Biochemist: A glycine stands out at this site, the first of two in a row that leave a stretch of strand without side chains. It belongs to an AraC-type arabinose-binding/dimerisation domain-containing protein from Cardiobacterium.

The target sequence is: MQTLLLHHSGPLGGILANDNQYEIVELRLRAGNEIPPYQNAASIILITLSGSAEIHSNGESAALTPDRIITLAPWQSHTIRATADNTHIIAIKSGSSAP

The starting minibinder, of 87 residues, is: SNLYKKKTFYFDANKINEEMYKELFRRIKKEFGLSDKEARKAVEKLREFMEYLRPVIAKAEEATVSINFKDEKGEPHQVVVKLKRKR

Computed backbone of the complex, before any changes:
């Protein structure tokens, strides 16, 4: 069992955990902050702890809010734009690298 | 124990460049006692995160970026990079 502590303030966050099974990323954003196009071989789970953002992928868009979880398939390219100050997002990349 | 611990490095937010990453490599390797491979891996993760999120860093007066990683012995470490714009 491992405890990972979240940041309480400030941009930007970081990589909370990285191993063969998963990578956990913390993002703290201010309104209007834009995350450039990203894609990964791993599936991505996005959890919004506070604030709000828009996610865009393949001509679709959806809200990132505390009341929903968004998943992305392998190689699904996406962009994220924070729409509120104090936007706090956890990204979990599930998958493994070869040994 | 606190043997495998946090190390904090300070850089100018206006100078996120190859010189910074070379210095991070040198200091991370030395201060954590890592092999070249381990230190390069840690710096590559920092580079990936910071370069990807440059637009967010560019809009901030200061930013803190951290990574947690395990060395080849499985010991946990944390690198903290504190960025502030020098006037």
């Amino acid at each position: 069992m491992q405890t990972l502590l979240l940041h309480h303030s400030g941009p930007l966050g970081g990589i909370l955990a990285n191993d063969n099974q998963y990578e956990i990323v913390e993002l703290r954003l201010r309104a209007g902050n834009e995350i450039p196009p990203y894609q990964n071989a791993a599936s991505i789970i996005l959890i919004t702890l506070s604030g709000s953002a828009e996610i865009h992928s393949n001509g679709e868009s959806a809200a990132l809010t505390p009341d929903r979880i968004i998943t992305l398939a392998p190689w699904q390219s996406h962009t994220i734009r924070a729409t509120a100050d104090n936007t706090h997002i956890i990204a979990i990349k599930s998958g493994s690298s070869a040994p | 124990s606190n043997l495998y611990k946090k190390k904090t490095f300070y850089f100018d937010a206006n100078k996120i460049n190859e010189e910074m990453y070379k210095e991070l490599f040198r200091r991370i390797k030395k201060e954590f006692g890592l092999s070249d491979k381990e230190a390069r891996k840690a710096v590559e993760k920092l580079r990936e995160f910071m370069e990807y999120l440059r637009p967010v860093i560019a809009k901030a007066e200061e930013a803190t970026v951290s990574i947690n990683f395990k060395d080849e012995k499985g010991e946990p470490h944390q690198v903290v990079v504190k960025l502030k714009r020098k006037r």

How do they meet?

Structural biologist: That glycine is target G13. The binder's second strand pairs with the target backbone from P11 to I15, using T64, S66 and N68. Its second helix lays F49 over target G13 and G14, with Y52, L53 and V56 on neighboring nonpolar surface. All the structures and outcomes we discuss come from computation, not from experiment.

Biochemist: The starting design is our incumbent, the best so far. What do the binder mutations F49Q and E62Y do?

Structural biologist: Predicted affinity decreases, so the incumbent stays. F49 covers target L12, G13, G14, V25 and L27, whereas glutamine rests only against I15. Strand position 62 just grazes target P11 with either side chain, making the lost ring the likelier cause.

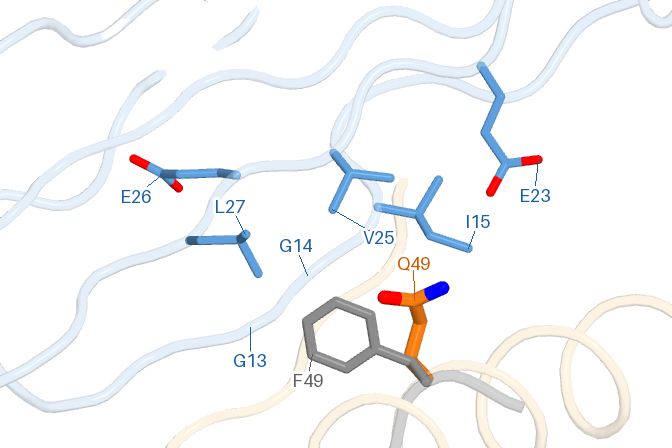
F49Q is shown near target G13, G14, I15 and L27, with the old side chain gray, the new one orange and target residues blue. In every panel, a dashed line is a polar contact in that particular model; a bond that most other predictions lack is treated as absent in the text.

Biochemist: What about M20F with A60Y?

Structural biologist: Computed binding goes up, and this mutant becomes the incumbent. In the binder's loop, A60 hardly reaches target P11, while tyrosine lies against P11, R30 and N33 and hydrogen-bonds to N33. Position 20, in the first helix, has no lasting target contact either way, but it could affect the fold, so neither mutation gets sole credit.

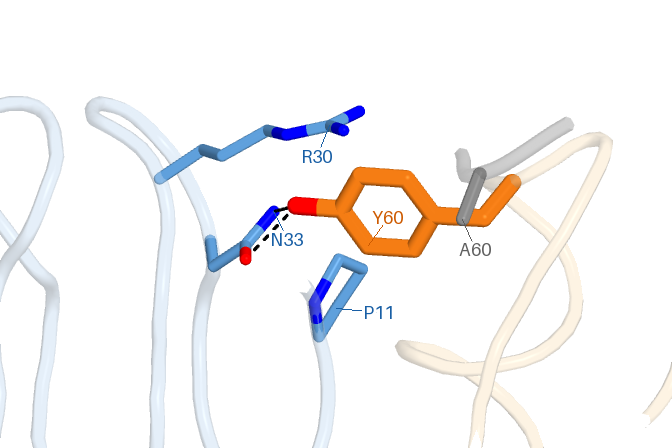
A60Y is shown beside target P11, R30 and N33.

Biochemist: And P55D with V56P, in the second helix?

Structural biologist: The pair is computed to be strongly unfavorable and is dropped. D55 trades proline's contact with target P36 for packing and a hydrogen bond at E34, while P56 keeps valine's contacts with target L12 and N33. Binder Y52 loses its hold on target P36, and binder L53 leaves I35. Moving the proline along by one residue may reshape the end of the helix.

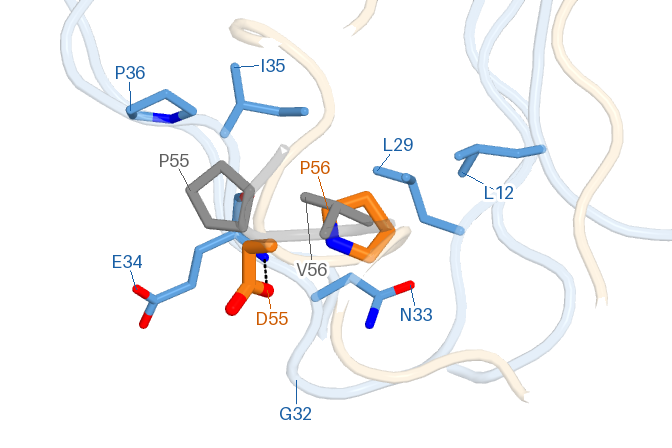
P55D and V56P appear with target L12, N33, E34 and P36.

Biochemist: How does L53N with E62L fare?

Structural biologist: Predicted affinity decreases sharply, and neither is kept. L53 bridges target L12 and I35, but asparagine reaches only L12, and its polar amide probably suits that greasy surface poorly. Position 62 still only brushes target P11.

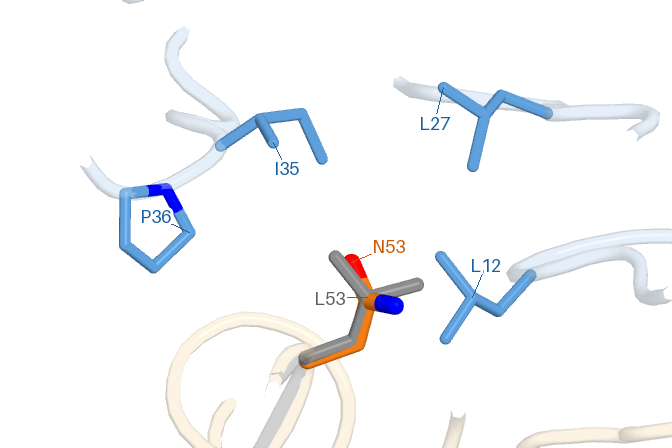
L53N is drawn among target L12, L27, I35 and P36.

Biochemist: What happens with K45L and Y60Q?

Structural biologist: Computed binding is about level, so the incumbent stands. On the second helix, L45 retains lysine's packing against target I15 and N18 but loses the salt bridge to E23. Q60 keeps target P11 while giving up R30 and N33. Neither the salt bridge nor the tyrosine's extra contacts appear essential.

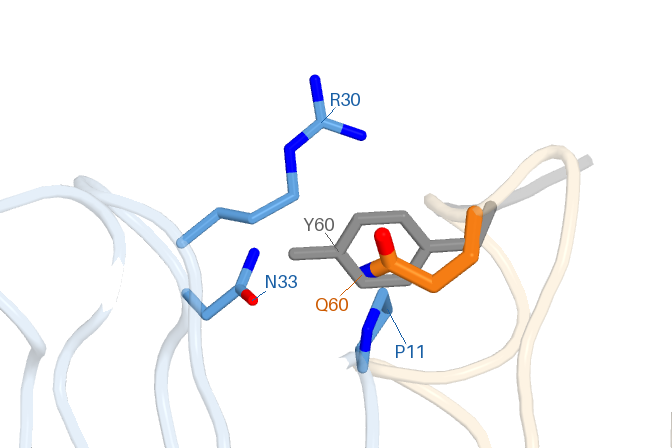
Y60Q is shown with target P11, R30 and N33.

Biochemist: And Y60A together with A63G?

Structural biologist: Predicted affinity increases, giving a new incumbent that carries M20F and A63G. Restoring alanine removes the tyrosine's target contacts, and G63, in the second strand, only skims target P11 and L12, much as alanine skimmed P11. The helix contacts shift, though: binder Y52 and L53 gain target L27, and binder V56 gains L29, while Y52 lets go of P36. Glycine's flexibility may let the helix settle differently, although that mutation is never tested alone.

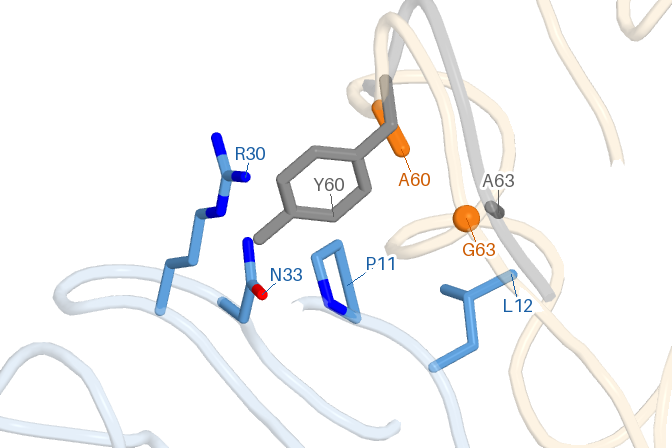
Y60A and A63G appear near target P11, L12, R30 and N33.

Biochemist: What do I57L and T64L do?

Structural biologist: They leave predicted affinity essentially unchanged and are not adopted. Either side chain at helix position 57 rests on target L12. L64 preserves the strand pairing and adds contact with target H7 and a hydrogen bond from its backbone to R28, while binder Y52 loses target L27. The added contacts bring no net gain.

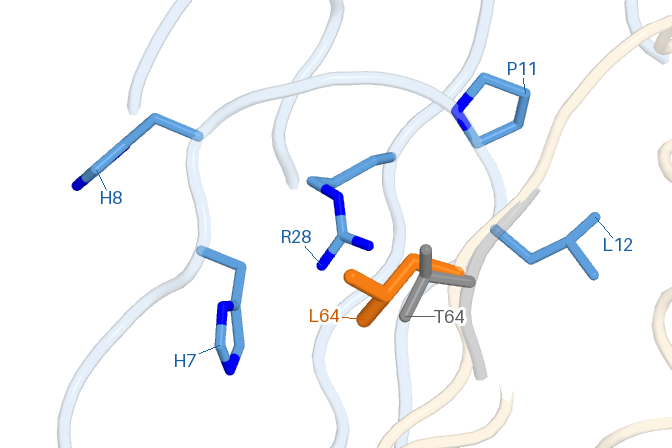
T64L is drawn with target H7, P11, L12 and R28.

Biochemist: How about Y4S with T64V?

Structural biologist: This mutant is computed to be roughly neutral, and the incumbent remains. Binder Y4, in a loop, has only glancing contacts with the target, and serine makes no steady ones. V64 keeps threonine's hydrogen bonds to target P11, L12 and G13. These run between backbones, which probably explains the tolerance for different side chains.

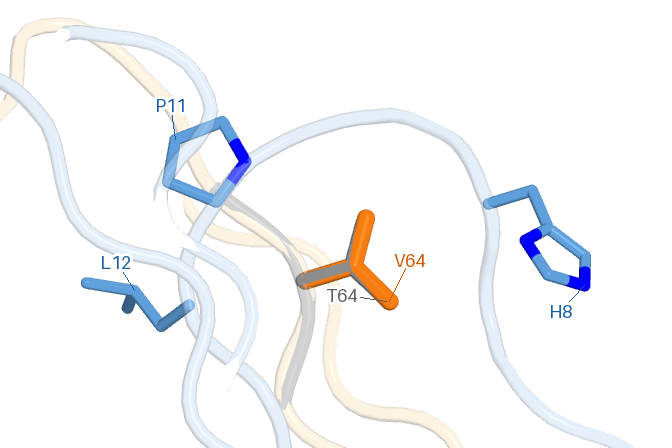
T64V is shown alongside target H8, P11 and L12.

Biochemist: What comes of F49Y and Y52L?

Structural biologist: Computed binding hardly moves, so neither is carried forward. Y49 covers the same target residues as phenylalanine and adds hydrogen bonds to the backbone of G13, G14 and E26. L52 keeps target I35 and Y38 and exchanges L27 for P36. Both may be acceptable substitutes, or a gain at one position may mask a loss at the other.

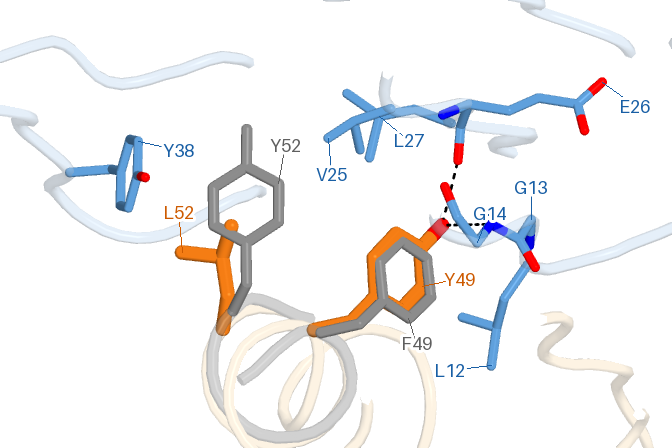
F49Y and Y52L appear with target G13, G14, E26, L27 and Y38.

Biochemist: And F49S with N68V?

Structural biologist: Predicted affinity decreases steeply, and the mutant is discarded. In the incumbent, F49 covers the target's glycine patch, and N68 hydrogen-bonds to the backbone of target I15 and L16. The mutant cannot be placed reliably on the target, so its contacts are unknown. Serine is plausibly too small to replace the ring, but valine may cost something too.

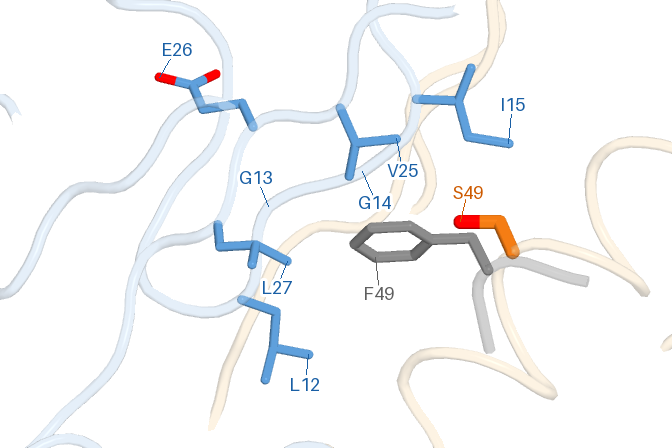
The site of F49S is shown with target G13, G14, I15, V25 and L27.

Biochemist: What if K45W accompanies F49Q?

Structural biologist: Computed binding goes down a long way, leaving the incumbent in place. W45 keeps target N18 but loses I15 and the E23 salt bridge, and Q49 again holds only target I15. Binder L53 also slips off target L27 and I35. Since an earlier mutant tolerates losing the salt bridge, I suspect the missing phenylalanine, perhaps compounded by tryptophan's bulk.

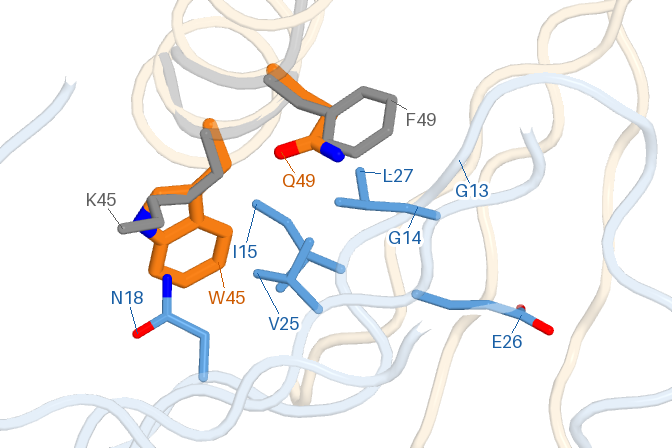
K45W and F49Q are drawn near target G13, G14, I15 and N18.

Biochemist: How do V56I and N68R compare?

Structural biologist: Together they are computed to be unfavorable, and both are set aside. I56 stays on target N33 but swaps L29 for E34, and binder L53 loses target L27 and I35. R68 maintains the pairing with target I15 and the packing against L16, but lacks asparagine's hydrogen bond to the L16 backbone. Either mutation could be responsible.

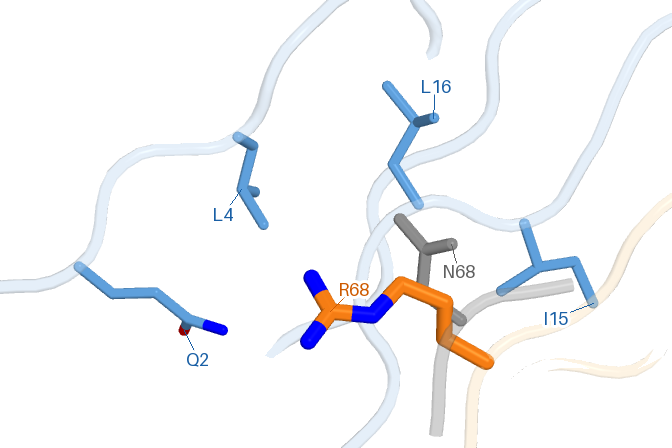
N68R appears beside target Q2, L4, I15 and L16.

Biochemist: And P55I with N68L?

Structural biologist: Predicted affinity decreases, so the incumbent holds. I55 touches target P36 as proline does, though binder V56 loses target L29. Like arginine, L68 keeps the pairing and packing but forfeits the hydrogen bond to target L16. That shared loss suggests asparagine's amide is useful, although no mutant isolates it.

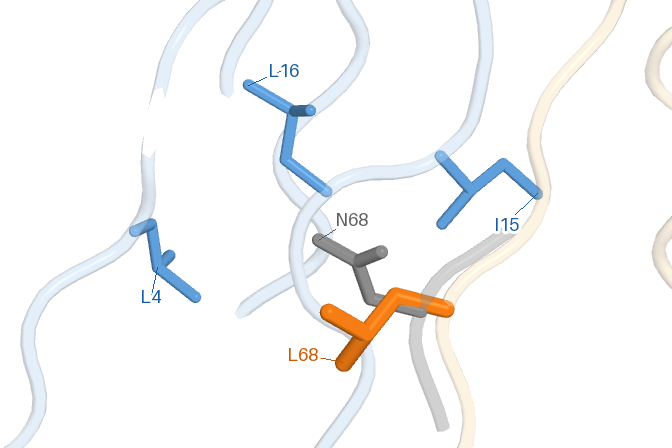
N68L is shown with target L4, I15 and L16.

Biochemist: What is the effect of F49I and K70R?

Structural biologist: Computed binding goes down, and neither is retained. I49 contacts target G14 and I15 but no longer G13, V25 or L27, and binder K45 loses target I15 and E23. Strand position 70 scarcely meets target Q2 with either side chain. Hydrophobicity alone seems insufficient at 49, probably because a flat ring lies across glycines better than a branched chain does.

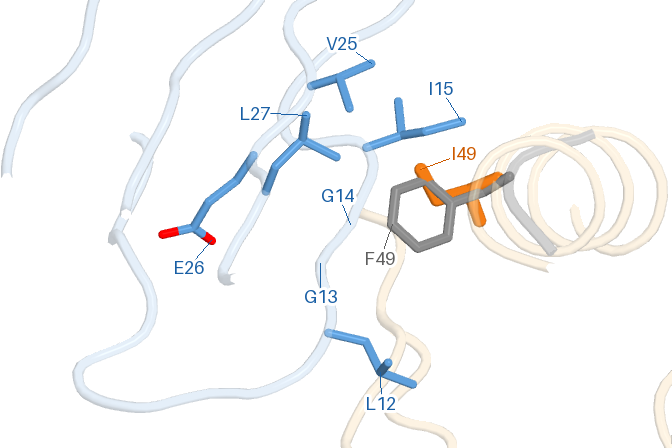
F49I is drawn against target G13, G14, I15, V25 and L27.

Biochemist: What about V56P with I67L?

Structural biologist: This combination is computed to be favorable and becomes the incumbent. The local contacts don't explain it, since P56 still meets target L29 and N33, and L67, on the strand, still meets target I15. Farther away, binder N2 and Y4 engage target Q2, and binder L3 engages L5. Against that, binder L53 loses target L27 and I35, and binder T64 loses its bond to L12. Proline at 56 is evidently tolerated here, so its earlier poor showing may reflect P55D or the different background.

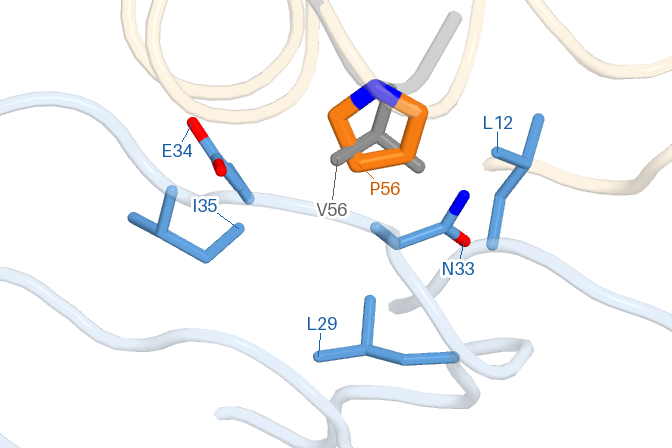
V56P appears among target L12, L29, N33 and I35.

Biochemist: And Y52I with G63V?

Structural biologist: Predicted affinity decreases greatly, and the incumbent is kept. Y52 normally spans target L27, I35 and Y38, while G63 lies lightly by target P11 and L12. No trustworthy arrangement emerges for the mutant, so I can only infer a cause. Beta-branched isoleucine may fit the helix less well than tyrosine or leucine, or valine may restrict the backbone at 63.

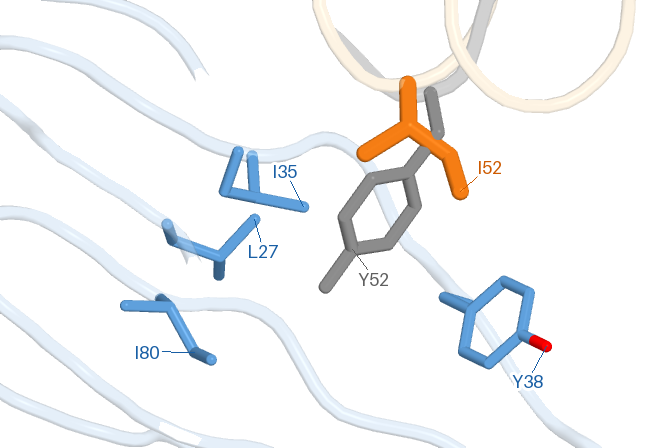
Y52I is laid onto the incumbent's pose, beside target L27, I35, Y38 and I80.

Biochemist: Which design is best overall?

Structural biologist: The one carrying M20F, V56P, A63G and I67L. Its predicted binding is far better than the starting design's, and its interface is modelled with confidence.

Its sequence is: SNLYKKKTFYFDANKINEEFYKELFRRIKKEFGLSDKEARKAVEKLREFMEYLRPPIAKAEEGTVSLNFKDEKGEPHQVVVKLKRKR

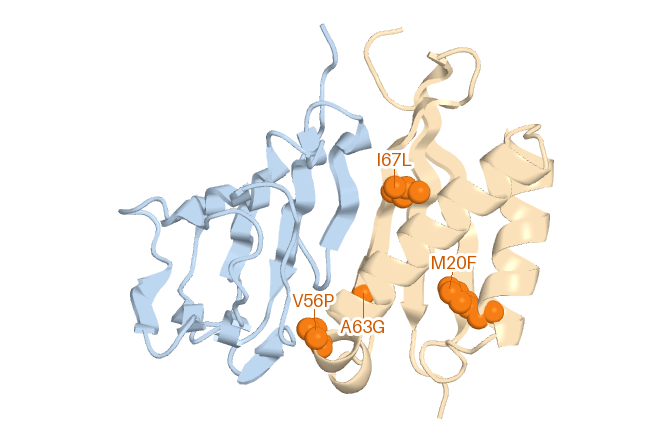
The whole final complex is shown with the target pale blue, the binder pale orange and the side chains that differ from the start as orange spheres.

Biochemist: So what does this target want from a binder?

Structural biologist: The predictions favor a strand that pairs with the target backbone through binder positions 64, 66 and 68. Threonine, valine or leucine serves at 64, while asparagine seems preferred at 68. On the adjoining helix, they favor an aromatic ring at 49 over target G13 and G14, tyrosine or leucine at 52 against target I35 and Y38, and leucine at 53 on target L12. The best design also has prolines at 55 and 56, glycine at 63, leucine at 67 and phenylalanine at 20, though their separate contributions are unresolved.

Bearing in mind that the mutations come in pairs, the predictions argue against small, polar nonaromatic or branched replacements at 49, asparagine at 53, replacing P55 or N68, and combining isoleucine at 52 with valine at 63. They favor keeping the glycine patch and its nonpolar neighbors covered over simply adding contacts at the rim.